Biochemist: Our nanobody covers a surface of beta strands and adjoining loops on Thermus thermophilus ribosomal protein uL14.

The target is: MIQPQTYLEVADNTGARKIMCIRVLKGSNAKYATVGDVIVASVKEAIPRGAVKEGDVVKAVVVRTKKEVKRPDGSAIRFDDNAAVIINNQLEPRGTRVFGPVARELREKGFMKIVSLAPEVL

The starting binder is: QVQLQESGGGLVQAGGSLRLSCAASERIDSLLLMGWYRQAPGKEREFVATIHDDGITNYADSVKGRFTISRDNAKNTVYLQMNSLKPEDTAVYYCAAIELRGWDLDQYWGQGTQVTVSS

Structural biologist: Numbering runs sequentially along each chain, with no antibody scheme. Every structure and outcome here is computed, with no binding measurements behind it.

Biochemist: Binder Asp53, in CDR2, forms a salt bridge with target Arg23. Before I order serine in its place, does that hurt binding?

Structural biologist: Yes, predicted binding suffers, so we keep the starting design. Serine only grazes Arg23, and losing the charge pair probably loosens the surrounding packing.

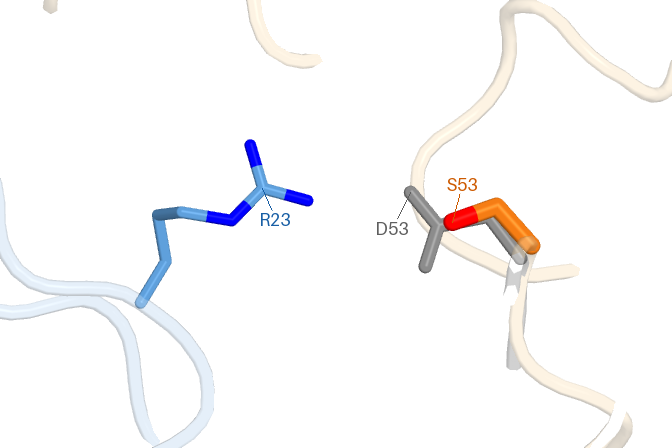
Serine (orange) in place of binder Asp53 (gray), beside target Arg23 (blue). Here and below, any dashes link polar atoms that lie close in one sampled model; only those that persist from model to model count as bonds in the text.

Biochemist: Leu32 in CDR1 rests against target Ile22. Trp103 in CDR3 covers target Leu25 and Val38, with a backbone hydrogen bond to Lys59. Does phenylalanine in place of Leu32, with methionine in place of Trp103, reduce affinity?

Structural biologist: Yes, predicted affinity falls sharply. The binder shifts, Phe32 finds no stable partner, and Met103 keeps the backbone bond but moves to target Leu91. Either substitution could be responsible.

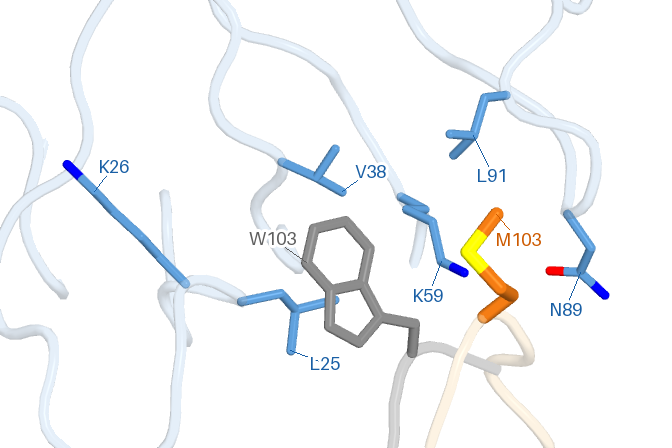
Methionine in place of binder Trp103, with target Leu25, Val38, Lys59 and Leu91.

Biochemist: True or false: glutamate in place of that same Trp103 would boost affinity.

Structural biologist: True, computed affinity rises, making this the current lead. Glutamate loses target Val38 but retains Leu25 and the Lys59 backbone bond. Its charge may suit the nearby lysines, although no salt bridge appears.

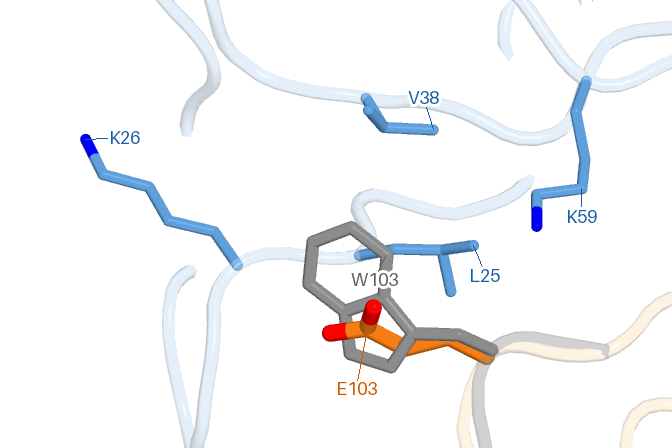
Glutamate in place of binder Trp103, with target Leu25, Lys26, Val38 and Lys59.

Biochemist: Next along CDR3, Asp104 lies against target Asn89. If I drop histidine in place of Asp104 from the panel, would I miss a better binder?

Structural biologist: Yes, it is predicted to bind slightly better and carries forward. Histidine keeps that contact and adds a hydrogen bond to Asn89, which may explain the gain.

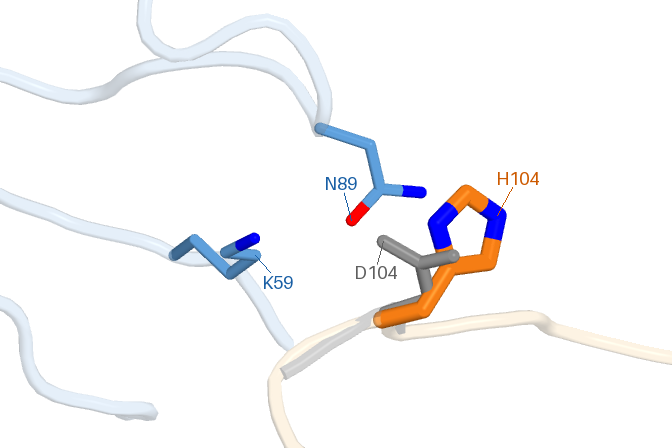
Histidine in place of binder Asp104, with target Lys59 and Asn89.

Biochemist: Ile98 in CDR3 touches target Val57. Would phenylalanine in place of Ile98, plus threonine in place of the hydrogen-bonding His104, strengthen the grip?

Structural biologist: Yes, modelled binding strengthens, and both join the current lead. Phe98 still meets Val57, while Thr104 merely brushes target Lys59 and Asn89. The ring may cover the valine better, but this variant cannot apportion credit.

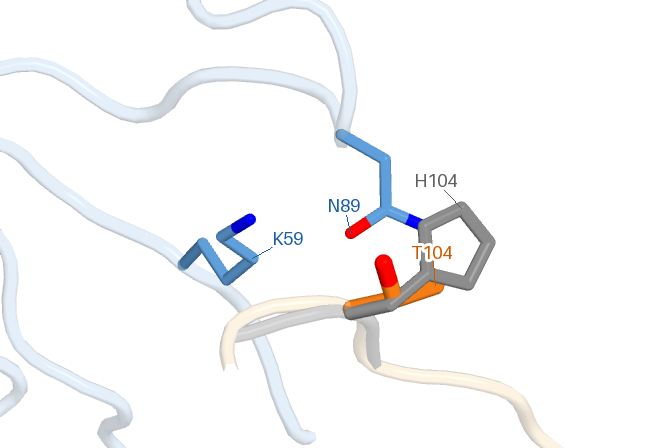
Threonine in place of binder His104, with target Lys59 and Asn89.

Biochemist: Leu105 in CDR3 nestles among target Val40, Val57, Val58 and Lys59, with a backbone hydrogen bond to Asn89. Before I order asparagine there, plus leucine in place of Phe98 over target Val57, does the pair hurt binding?

Structural biologist: Yes, predicted binding suffers badly, and the binder has no reliable placement. I suspect a polar amide is poorly tolerated in that hydrophobic patch, though Leu98 may contribute.

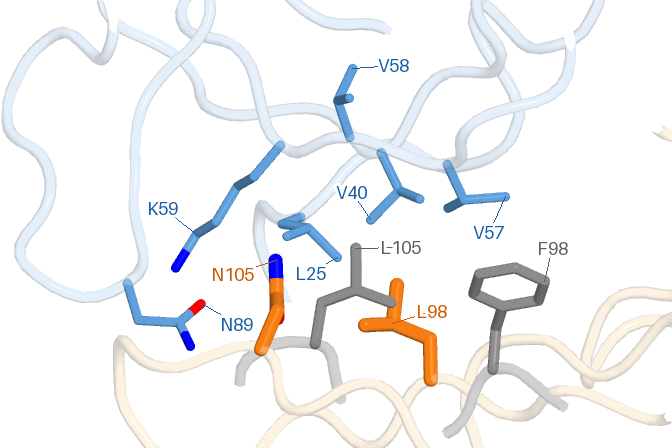
Asparagine and leucine in place of binder Leu105 and Phe98, with target Val40, Val57, Val58 and Lys59.

Biochemist: Binder Glu103 contacts target Leu25 and Lys59. Does restoring tryptophan in its place reduce affinity?

Structural biologist: Yes, computed affinity drops, so glutamate stays. Tryptophan lies against target Leu25 and Lys26 and keeps the backbone bond. Charge again seems more useful here than bulk.

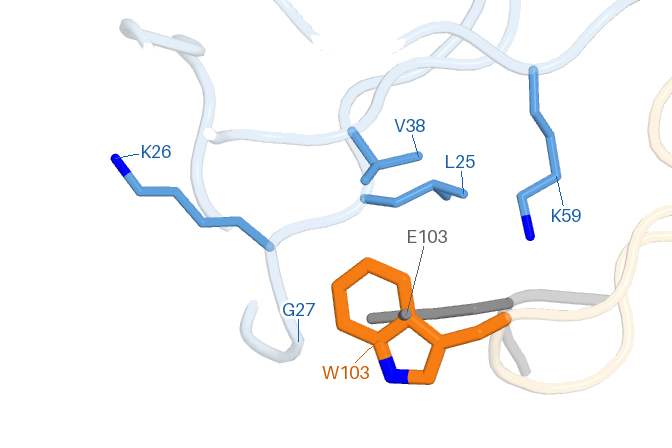
Tryptophan in place of binder Glu103, with target Leu25, Lys26 and Lys59.

Biochemist: Binder Leu32 now touches target Ile22 and Arg23, and binder Asp53 pairs with that arginine. True or false: glutamate in place of Leu32, with tryptophan in place of Asp53, would boost affinity.

Structural biologist: False; predicted affinity plunges, leaving no trustworthy arrangement to inspect. Removing a hydrophobic contact and a salt bridge together is the likely cause.

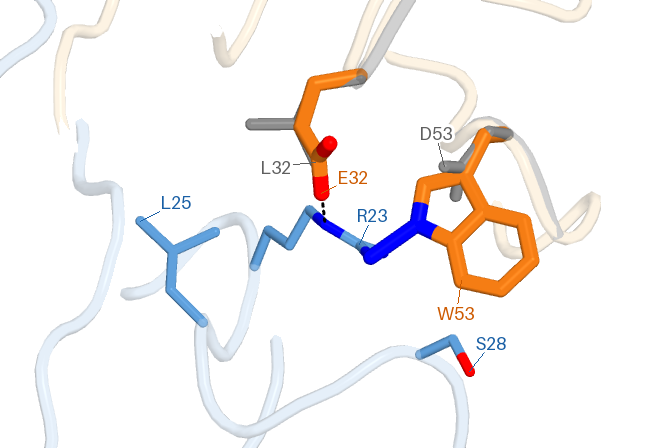
Glutamate and tryptophan in place of binder Leu32 and Asp53, with target Arg23, Leu25 and Ser28, the earlier binder superimposed on the new pose.

Biochemist: Asp106 in CDR3 only skims target Asn89. Would skipping leucine in its place mean missing a better binder?

Structural biologist: No, expected binding is about the same, and aspartate stays. Leucine makes no lasting contact. Binder Phe47 gains target Glu54 while binder Leu105 loses target Val40, changes that may offset each other.

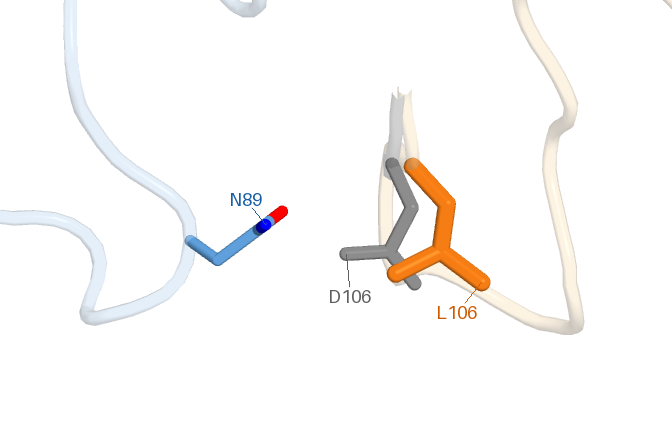
Leucine in place of binder Asp106, with target Asn89.

Biochemist: Would isoleucine back in place of binder Phe98, against target Val57, strengthen the grip?

Structural biologist: No, the modelled grip weakens slightly. Isoleucine still reaches Val57, but binder Leu33 no longer does. We keep phenylalanine, whose small advantage may come from supporting neighbouring packing.

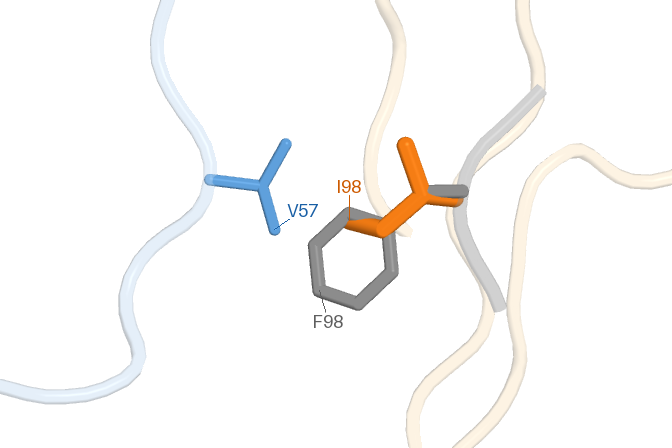
Isoleucine in place of binder Phe98, with target Val57.

Biochemist: Binder Glu103 meets target Leu25 and Lys59, and binder Leu105 occupies the valine patch. Before I order histidine in place of Glu103 with glutamine in place of Leu105, do they hurt binding?

Structural biologist: Yes, predicted binding suffers severely, with no dependable pose. Another polar residue at 105 suggests the patch needs a hydrophobic partner, although neither substitution is isolated.

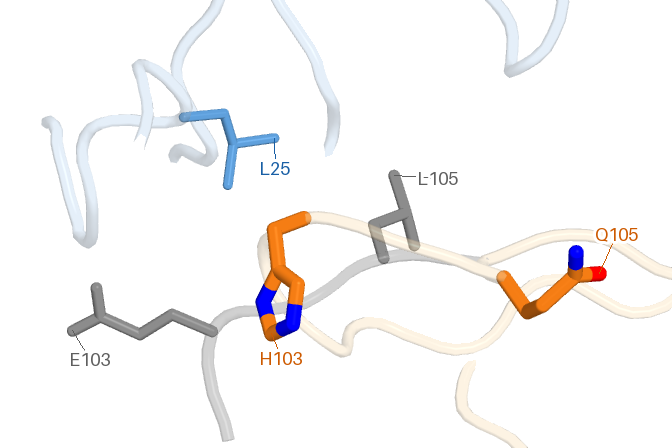
Glutamine and histidine in place of binder Leu105 and Glu103, with target Leu25, the earlier binder superimposed on the new pose.

Biochemist: Does phenylalanine alone in place of Leu105, on that same patch, reduce affinity?

Structural biologist: Yes, computed affinity declines. Phenylalanine keeps leucine's partners, but binder Glu103 loses target Leu25, even as binder Leu33 gains target Ile22. The larger ring may displace the loop, so shape probably matters too.

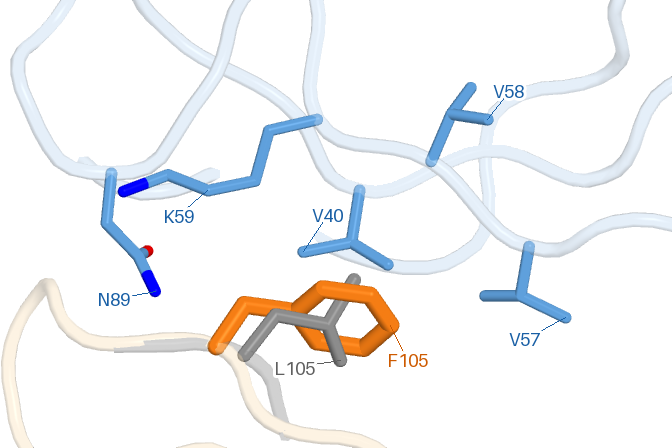
Phenylalanine in place of binder Leu105, with target Val40, Val57, Val58, Lys59 and Asn89.

Biochemist: True or false: threonine in place of binder Asp106, which hardly reaches target Asn89, would boost affinity.

Structural biologist: False; predicted affinity goes down. Threonine has no consistent partner, binder Leu100 loses target Leu25, and framework contacts around target Lys53 rearrange. The contacts don't explain why leucine is tolerated here and threonine is not.

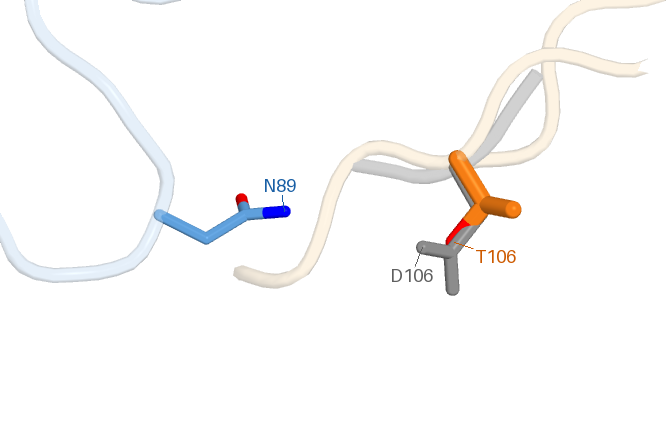
Threonine in place of binder Asp106, with target Asn89.

Biochemist: In CDR2, Ile56 has no stable target contact and Asn58 just grazes target Lys44. Would phenylalanine in place of Ile56, with glutamate in place of Asn58, strengthen the grip?

Structural biologist: Yes, modelled binding strengthens, and both enter the current lead. Phe56 settles against target Gln5 and Met20. Glu58 also touches Met20, hydrogen bonds to target Ser42 and forms a salt bridge with Lys44. Both plausibly help by extending the interface, though their shares are unknown.

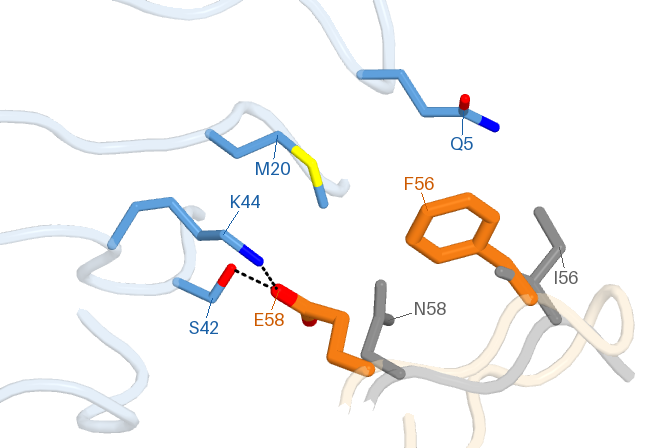
Glutamate and phenylalanine in place of binder Asn58 and Ile56, with target Gln5, Met20, Ser42 and Lys44.

Biochemist: Also in CDR2, His52 leans on target Ile22, beside Asp53's bridge to target Arg23. Before I order alanine in place of His52 with serine in place of Asp53, do they hurt binding?

Structural biologist: Yes, predicted binding suffers. Alanine loses Ile22, serine scarcely reaches Arg23, and binder Glu58 loses its bond to target Ser42. Serine alone is unfavorable in the starting design, so alanine's cost remains uncertain.

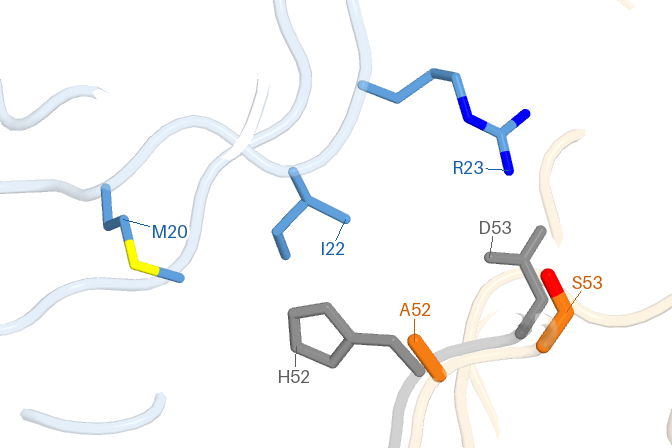
Alanine and serine in place of binder His52 and Asp53, with target Met20, Ile22 and Arg23.

Biochemist: Which design comes out best?

Structural biologist: The one carrying Phe56, Glu58, Phe98, Glu103 and Thr104. It is predicted to bind far better than the start, with a confidently modelled interface.

Its sequence is: QVQLQESGGGLVQAGGSLRLSCAASERIDSLLLMGWYRQAPGKEREFVATIHDDGFTEYADSVKGRFTISRDNAKNTVYLQMNSLKPEDTAVYYCAAFELRGETLDQYWGQGTQVTVSS

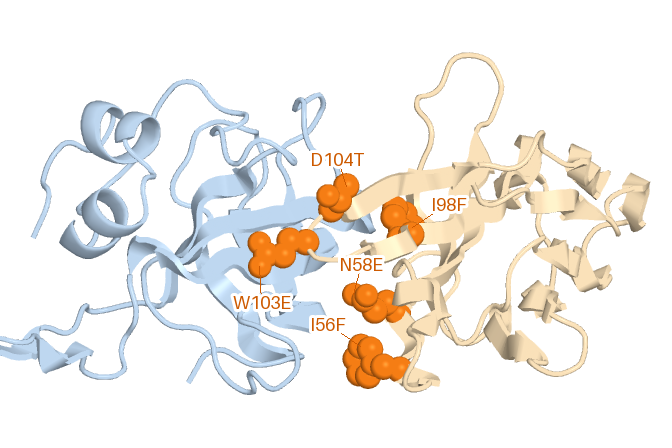
The final complex, with the target pale blue, the binder pale orange and the substituted side chains as orange spheres.

Biochemist: So what does this target want from a binder?

Structural biologist: The predictions favor a hydrophobic centre flanked by complementary charges. Binder Leu105 covers target Val40, Val57 and Val58, with Phe98 slightly preferred to isoleucine alongside. Binder Leu32, Leu33 and Leu100 extend that cover toward target Ile22 and Leu25.

Around it, they favor acidic binder residues: Asp53 facing target Arg23, Glu103 near target Lys59, and Glu58 facing target Lys44, accompanied by aromatic Phe56 over target Met20. They argue against removing the Arg23 salt bridge, or placing tryptophan at binder position 103, phenylalanine at 105 or threonine at 106. Polar residues at 105 and replacements for Leu32 also look risky, though that evidence comes only from paired substitutions.